The target was an aldo/keto reductase from Actinomycetes: MDYTELPGLGRPVSRIGAGCWTIGGPAVNNGKPIGWEGVDEDAAYAGLVRSRDLGVTLFDTADVYGLGRSERLIGRLLAEMRRDELVISSKVGYFAGTARHPYLQRQIRHQLATTLDNLGTDYLDLYHLHSTDFGPQDAYLAPAIWTLRRLREEGLIRAVGIRAPHRFAAEWATDPDHPHAAEARRFLALYAAVRPDAITVRHNLMTPLYRPDETDVLALARRDGVGVLLKQTLGQGLLLGTYRNRTEQGFSSADHRSRKPVSSTLVSLVEHAVGRIGQRFGTARSDLARVAIQYALHTAPGAVALVGFRDATQITDNLARSGEPLTDQNLHFLHRVMSPVRENLTESGPLAGPAQKNRPTDHQ

The starting design was an 80-residue minibinder: MRSERDREDYEWLLRLYERFKPRIDAFTRERFRRVAEERRDDPEFIRRVRELRRRVERGGRRPSDDLRDLRRLFLHFLLR

Computed backbone of the complex, before any changes:
Amino acid sequence: MDYTELPGLGRPVSRIGAGCWTIGGPAVNNGKPIGWEGVDEDAAYAGLVRSRDLGVTLFDTADVYGLGRSERLIGRLLAEMRRDELVISSKVGYFAGTARHPYLQRQIRHQLATTLDNLGTDYLDLYHLHSTDFGPQDAYLAPAIWTLRRLREEGLIRAVGIRAPHRFAAEWATDPDHPHAAEARRFLALYAAVRPDAITVRHNLMTPLYRPDETDVLALARRDGVGVLLKQTLGQGLLLGTYRNRTEQGFSSADHRSRKPVSSTLVSLVEHAVGRIGQRFGTARSDLARVAIQYALHTAPGAVALVGFRDATQITDNLARSGEPLTDQNLHFLHRVMSPVRENLTESGPLAGPAQKNRPTDHQ
Amino acid sequence: MRSERDREDYEWLLRLYERFKPRIDAFTRERFRRVAEERRDDPEFIRRVRELRRRVERGGRRPSDDLRDLRRLFLHFLLR
Repeated sequence: MDYTELPGLGRPVSRIGAGCWTIGGPAVNNGKPIGWEGVDEDAAYAGLVRSRDLGVTLFDTADVYGLGRSERLIGRLLAEMRRDELVISSKVGYFAGTARHPYLQRQIRHQLATTLDNLGTDYLDLYHLHSTDFGPQDAYLAPAIWTLRRLREEGLIRAVGIRAPHRFAAEWATDPDHPHAAEARRFLALYAAVRPDAITVRHNLMTPLYRPDETDVLALARRDGVGVLLKQTLGQGLLLGTYRNRTEQGFSSADHRSRKPVSSTLVSLVEHAVGRIGQRFGTARSDLARVAIQYALHTAPGAVALVGFRDATQITDNLARSGEPLTDQNLHFLHRVMSPVRENLTESGPLAGPAQKNRPTDHQ
Repeated sequence: MRSERDREDYEWLLRLYERFKPRIDAFTRERFRRVAEERRDDPEFIRRVRELRRRVERGGRRPSDDLRDLRRLFLHFLLR
């Protein structure tokens, strides 16, 4: 396990973090499916224990993951350890409460109390403003920032995070003809207002290749000394070739994938690319997971790659040799093979698979 | 203190806090101590301390359950 100094936290962390969305199980929030079906809590707990034993020190969860179930599973692990051995990241802003808005001060403080109780601890290392919805005219943005600043002063959180959009370059914000100009301006406004210690961003084999003159999220964060957590490193299973059977069989009303069908064209392009990757690197699920994680780590130096799992076997397979570097030749191969997938995602409208327009419903 | 019983329950809380202090994060210890000082004469705080005392002294619980309830007490008054 390789370790890095994550900016804003003042300590080394493992370069692979445990992504704890997938262990939360099925969940519905404001009538919307946000979870994962087919999760056994004891198997998920064994996966958490295995992650620790493999040297993972950063665990990323949220109040909304399984409506507290993910946090409680991490709490079982923390009961067996010194609290300072792990970096715990959680989130606020999506959980359907009784307040007018999730970012009302009293709602944020209530959710933090619940999160700390679920975890069995008295502080968080990193606390994210999970949703980018701050109400009409951002009425709740300044109060949310003030509330998190107060919580930091009280010693209950150490650092603050926000999410980045799935596609971003700073130069797009001043180009009125760019299709993502408004989204880029929105992120820069939030980034400037919050001044986060860390950012979450989707980063995997399907991520756009930015031009050398473009300042993407990774370059922006490096410039400003901001930590980066990479999410969806395995493409929610799409990069492992397992997603096809799910789309043909459907998902339960409590699984987040039931809200949007994945394009059959996208699935076919990814399966073709994954087939070619398998021919070069090995066809086992563990080989495909390794390559996807190696790519994320290699192309985002200094970042933490969040890796999802459901049990001890999956996390063992996912982490096996995943820290080994890619050669330039293998990187060029991966970029070539994935090119048709990336082209499909840039041409697609709002209903395209994982590369949707930046929406407040991304619960990871 | 408003009564001898209230003073005894408050002193019991301080002993419980000292027992678990090594498991409380160093950055939050001062905040919890401040809650105890500021709320020592608060009737609701003392009532909750008395409820906590009954649960802890009944026994049959793990030390981690007692620590969890101690944290809940302090966080209730800190996060409100």

The site comprised two helical stretches of the target, Arg109 to Asp117 and Leu151 to Glu154, and the loops following them. It combined nonpolar side chains (Leu112, Ala113, Leu116, Leu156) with charged ones (Arg109, Asp117, Asp122, Glu154, Arg158). The binder faced it with helix 2, the preceding loop and helix 4. Residues numbered above 100 belong to the target, and all others to the binder.

Both the structures and the binding effects came from computation, with nothing measured. Each mutant was made from and compared with the best design so far, called the template.

## Mutant 1: Leu79

The mutant with phenylalanine in place of Leu79 was predicted to bind far worse than the template. Leucine had rested against the target's Arg109, Ala113 and Leu156, with a backbone hydrogen bond to Arg109. The mutant could not be placed reliably on the target, perhaps because the ring was too bulky for that spot.

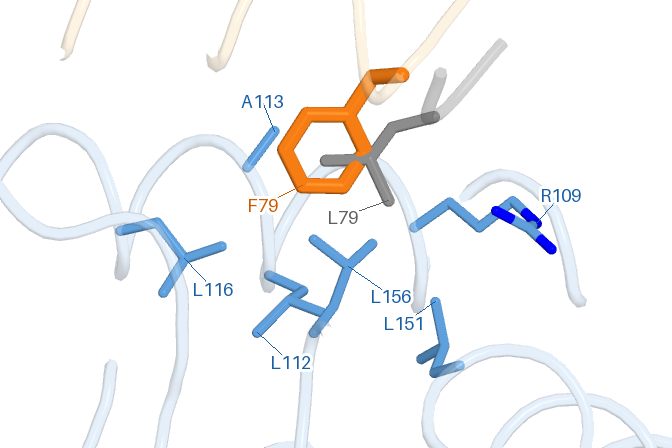
Phenylalanine (orange) in place of Leu79 (gray), with target residues including Arg109, Ala113 and Leu156 in blue. Here and below, any dashes link polar atoms that lie close in one sampled model; the text follows the consensus of the predictions, so the two can differ.

## Mutant 2: Asp25, Thr28, Leu78 and Leu79

With arginine in place of Asp25, phenylalanine in place of both Thr28 and Leu79, and aspartate in place of Leu78, the modelled complex was far less stable. No dependable binding arrangement emerged. Phenylalanine 79 had already been harmful alone, and a charge where Leu78 had met the target's Leu156 may have added to the cost.

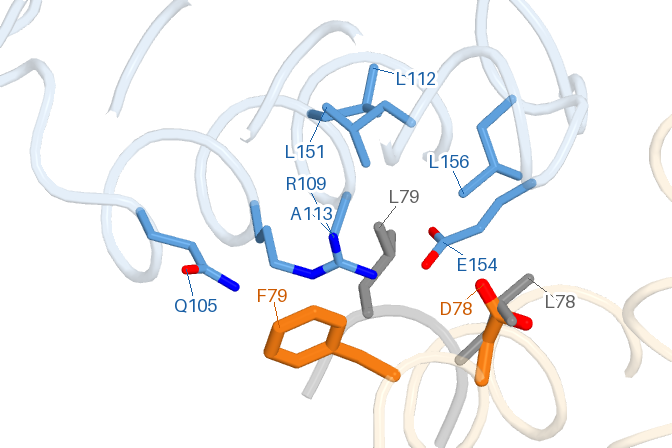
Phenylalanine and aspartate in place of Leu79 and Leu78, overlaid on the template's pose near target Arg109 and Leu156.

## Mutant 3: Leu14 and Thr28

Given methionine in place of Leu14 and valine in place of Thr28, affinity was expected to rise greatly. Position 14 had no lasting target contact before or after. Threonine had hydrogen-bonded to the target's Asp122, whereas valine lay against both Asp122 and Leu156, and the binder's Arg71 also settled against Asp122. A nonpolar side chain of similar size plausibly suited Leu156 better, though neither edit was tested alone. Both were carried forward.

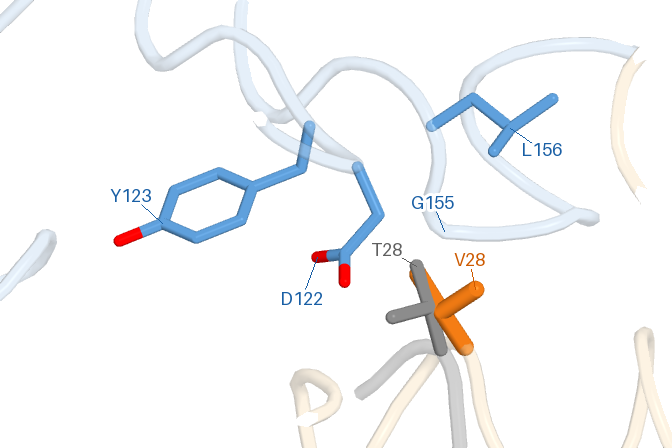
Valine in place of Thr28, with target Asp122, Tyr123, Gly155 and Leu156.

## Mutant 4: Phe27

The mutant with glutamine in place of Phe27 outperformed the template in predicted binding. In the template, the ring had only grazed the target's Glu154, Gly155 and Arg158, while glutamine made firmer contact with Arg158. A flexible polar side chain probably suited this charged edge better. The edit was kept.

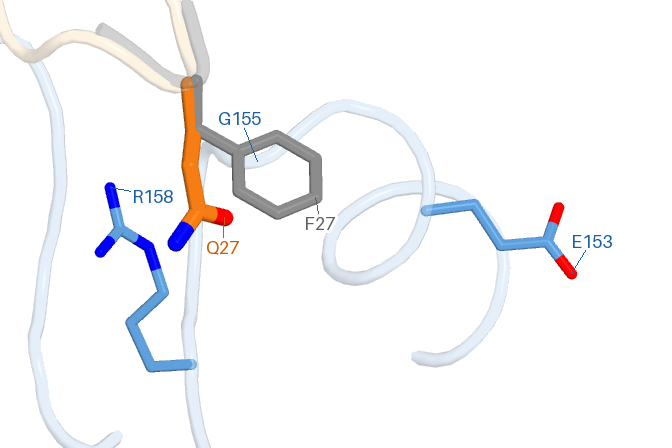
Glutamine in place of Phe27, with target Glu153, Gly155 and Arg158.

## Mutant 5: Tyr17, Pro22, Asp25 and Arg39

With leucine in place of Tyr17, glycine in place of Pro22, serine in place of Asp25 and lysine in place of Arg39, the computed complex was more stable. Of these positions, only 25 touched the target steadily. Serine gave up a salt bridge to Arg158, kept the backbone bond to Asp122 and the contact with Tyr123, and added a hydrogen bond to Asp122.

Nearby, the binder's Ile24 reached Asp122, and Gln27 shifted from Arg158 to Gly155 and the backbone of Glu153. Arg31 and Arg68 lost hydrogen bonds to the target's backbone. Removing a negative charge beside Asp122 may have helped, but no edit was isolated. All four entered the template.

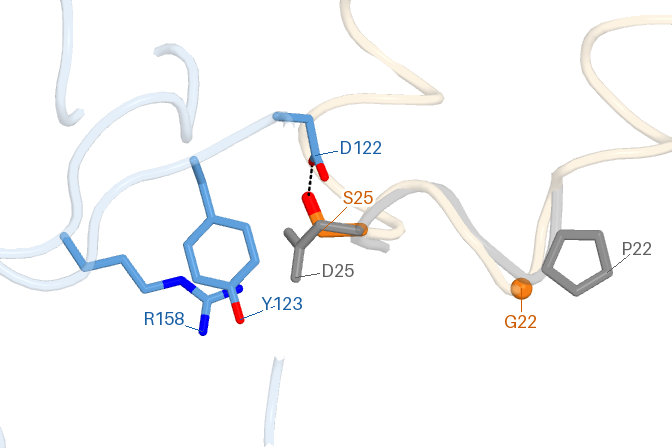
Serine and glycine in place of Asp25 and Pro22, with target Asp122, Tyr123 and Arg158.

## Mutant 6: Ser25 and Gln27

Given leucine in place of Ser25 and tyrosine in place of Gln27, affinity was expected to fall sharply. The old side chains had hydrogen-bonded to the target's Asp122 and the backbone of Glu153. Disrupting those bonds was a plausible cause, although the mutant's placement was too uncertain to show it.

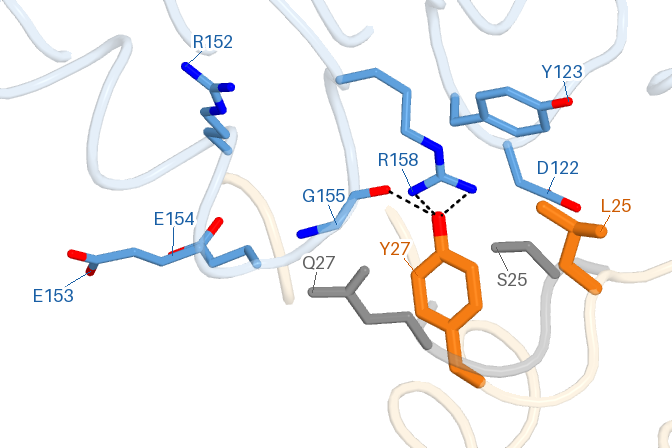
Leucine and tyrosine in place of Ser25 and Gln27, near target Asp122, Tyr123 and Glu153.

## Mutant 7: Ile24

The mutant with tyrosine in place of Ile24 fell far short of the template in predicted binding. Tyrosine still touched the target's Asp122, but the binder's Ser25 lost its side-chain bond to Asp122 and its contact with Tyr123, and Val28 parted from Leu156. The larger ring appeared to unsettle its neighbours.

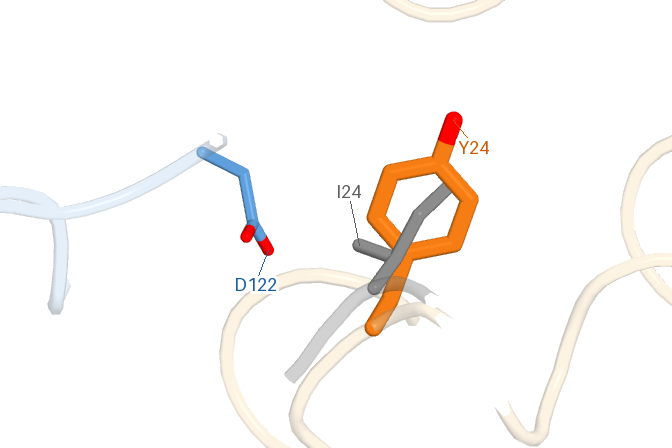
Tyrosine in place of Ile24, with target Asp122.

## Mutant 8: Arg80

With tyrosine in place of Arg80, the modelled complex was about equally stable. Arginine had only brushed the target's Arg109, whereas tyrosine hydrogen-bonded to His110 and lay against it and Ala113. The binder's Arg71 and Leu78 gained contacts while Arg72 and Leu79 lost some, so the changes may have cancelled. The edit was not kept.

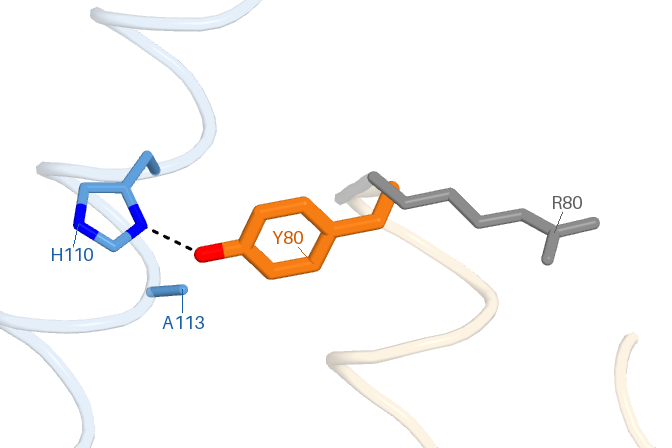
Tyrosine in place of Arg80, with target His110 and Ala113.

## Mutant 9: Arg23, Ile24, Gln27 and Leu79

Given lysine in place of both Arg23 and Ile24, asparagine in place of Gln27 and isoleucine in place of Leu79, predicted affinity dropped steeply. There was no trustworthy model of the complex to explain why. Asparagine may have been too short to reach the target's Glu153, or isoleucine the wrong shape for the space by Leu112 and Leu156.

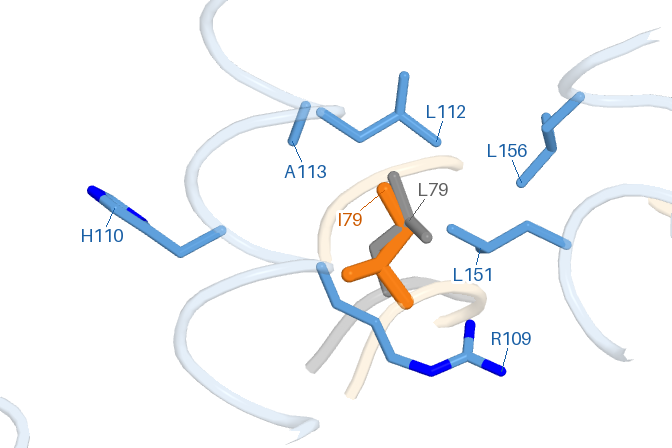
Isoleucine in place of Leu79, near target Arg109, Leu112, Ala113 and Leu156.

## Mutant 10: Val28, Arg72, Leu75 and Leu78

The mutant with isoleucine in place of Val28, glutamine in place of Arg72, lysine in place of Leu75 and histidine in place of Leu78 greatly underperformed the template in computed binding. Its position on the target was unresolved. The edits removed the charge behind Arg72's salt bridge to Asp117 and put polar groups where leucines had met Leu116 and Leu156, but their effects could not be separated.

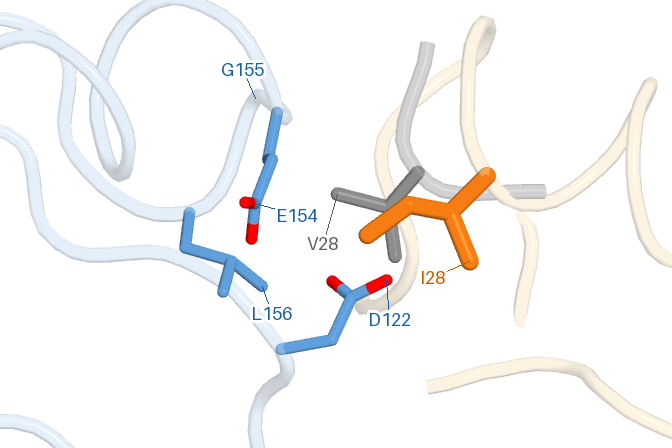
Isoleucine in place of Val28, with target Asp122, Glu154, Gly155 and Leu156.

## Mutant 11: Leu75

With serine in place of Leu75, the complex was predicted to be far less stable. Leucine had covered the target's Leu116, and the mutant found no well-defined seat. Small, polar serine presumably could not supply that hydrophobic contact.

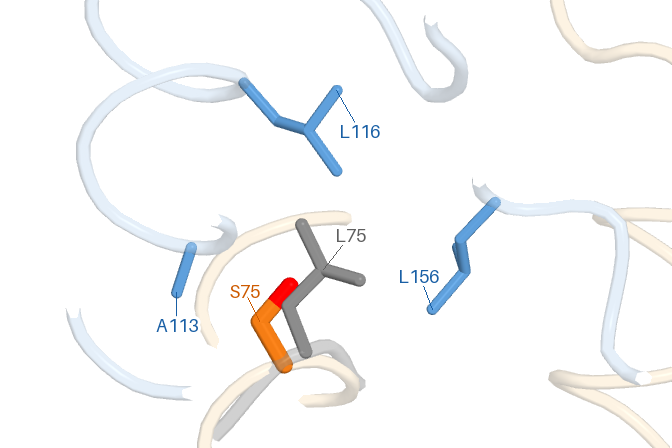
Serine in place of Leu75, overlaid on the template's pose with target Ala113, Leu116 and Leu156.

## Mutant 12: Arg31, Arg71, Leu79 and Arg80

Given tyrosine in place of Arg31 and asparagine in place of Arg71, Leu79 and Arg80, affinity was expected to decrease greatly. Arg71 had lain along the target's Gly120 to Asp122, and Leu79 against its nonpolar patch. Short, polar asparagine probably served neither role, though no reliable complex was available to check.

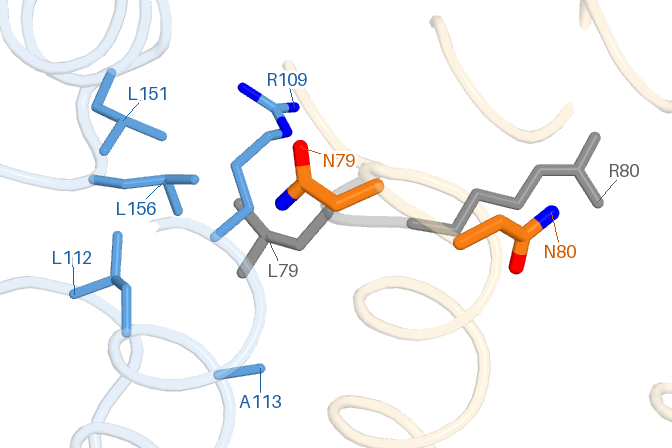
Asparagine in place of Leu79 and Arg80, overlaid on the template's pose near target Arg109, Ala113 and Leu156.

## Mutant 13: Arg31 and Leu75

The mutant with lysine in place of Arg31 and isoleucine in place of Leu75 trailed far behind the template in predicted binding. Lysine kept the contact with the target's Glu154, and isoleucine kept Leu116 and added Ala113, while the binder's Arg71 no longer rested against Gly120. These small changes did not explain so large a loss.

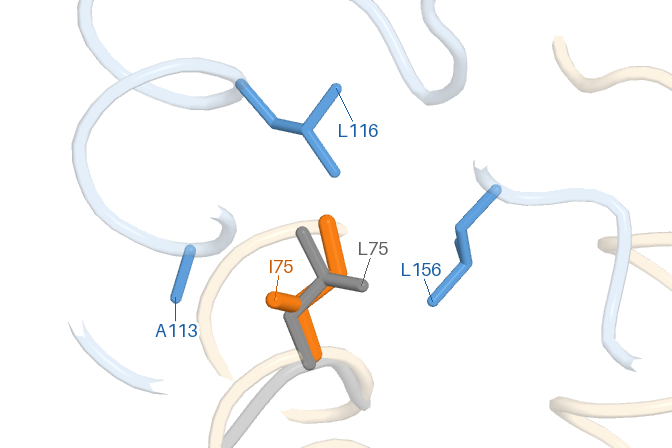
Isoleucine in place of Leu75, with target Ala113, Leu116 and Leu156.

## Mutant 14: Val28

With histidine in place of Val28, the computed complex was much less stable. Histidine hydrogen-bonded to the target's Asp122 and the backbone of Gly155 and touched Tyr123, but left Leu156. The binder's Ser25 lost its hydrogen bonds to Asp122, and Ile24 its contact there. The new bonds apparently displaced more useful interactions.

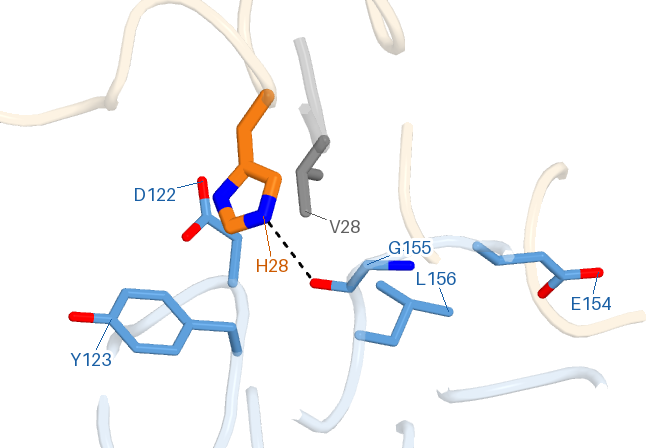
Histidine in place of Val28, near target Asp122, Tyr123, Gly155 and Leu156.

## Mutant 15: Ile24, Ser25, Arg31 and Arg71

Given threonine in place of Ile24, asparagine in place of Ser25, histidine in place of Arg31 and tyrosine in place of Arg71, predicted affinity fell greatly. Ile24, Ser25 and Arg71 had all met the target's Asp122, so changing them together may have undone that grip. The mutant had no convincing placement.

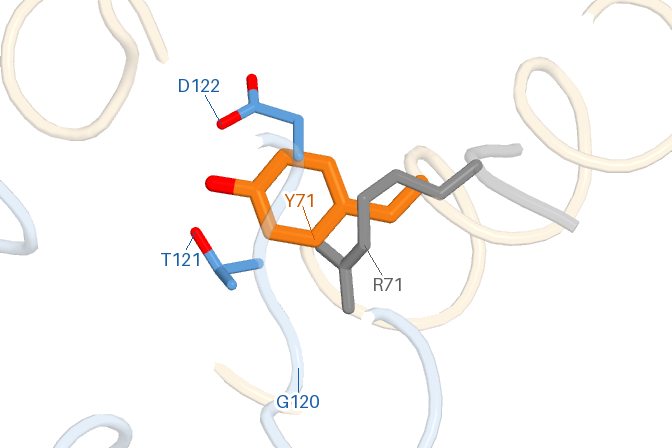
Tyrosine in place of Arg71, with target Gly120, Thr121 and Asp122.

## Mutant 16: Arg23 and Arg31

The mutant with methionine in place of Arg23 and leucine in place of Arg31 was predicted to bind far worse than the template. Position 23 still only skimmed the target's Asp122, and leucine kept Glu154 while adding Leu156. The contacts left the result unexplained, although both edits removed positive charge near acidic residues.

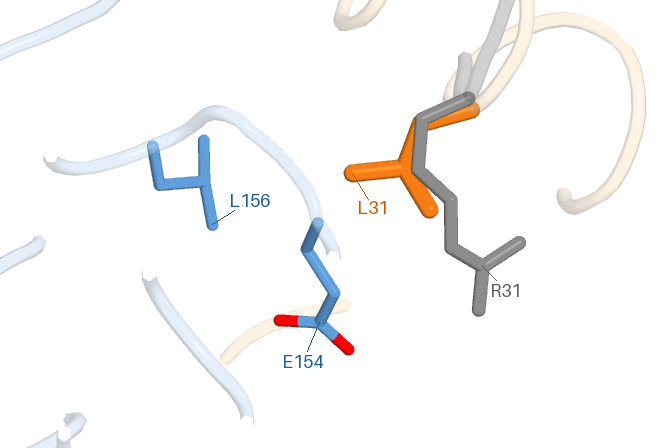
Leucine in place of Arg31, with target Glu154 and Leu156.

## The resulting design

Mutant 5 was the best overall, with far better predicted binding than the start: MRSERDREDYEWLMRLLERFKGRISAQVRERFRRVAEEKRDDPEFIRRVRELRRRVERGGRRPSDDLRDLRRLFLHFLLR

It carried Met14, Leu17, Gly22, Ser25, Gln27, Val28 and Lys39, and its interface was modelled with confidence.

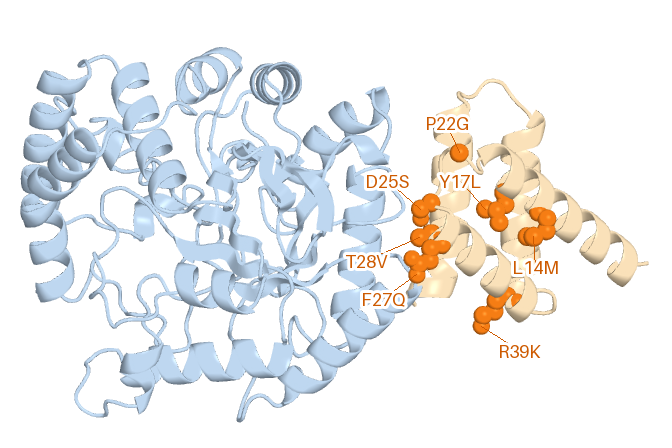
The final complex, with the target pale blue, the binder pale orange and side chains that differ from the start as orange spheres.

## What the target wanted

On helix 4, the predictions favored leucine at 75 against the target's Leu116, and at 79 against Leu112, Ala113 and Leu156. Leu78 beside Leu156, Arg68 and Arg72 paired with Asp117, and Arg71 along Gly120 to Asp122 completed that face, though none of these was edited alone.

On the loop and helix 2, they favored compact side chains around the target's Asp122: isoleucine at 24, hydrogen-bonding serine at 25 and nonpolar valine at 28, the last two supported by combined edits. Polar glutamine was preferred to phenylalanine at 27. Arginine remained the safest choice at 31, beside Glu154, although it was only replaced alongside other edits.

The clearest things to avoid were tyrosine at 24, histidine at 28, phenylalanine at 79 and serine at 75. Larger rings and added contacts did not in themselves improve predicted binding, especially when they cost the hydrogen bonding between the binder's Ser25 and the target's Asp122.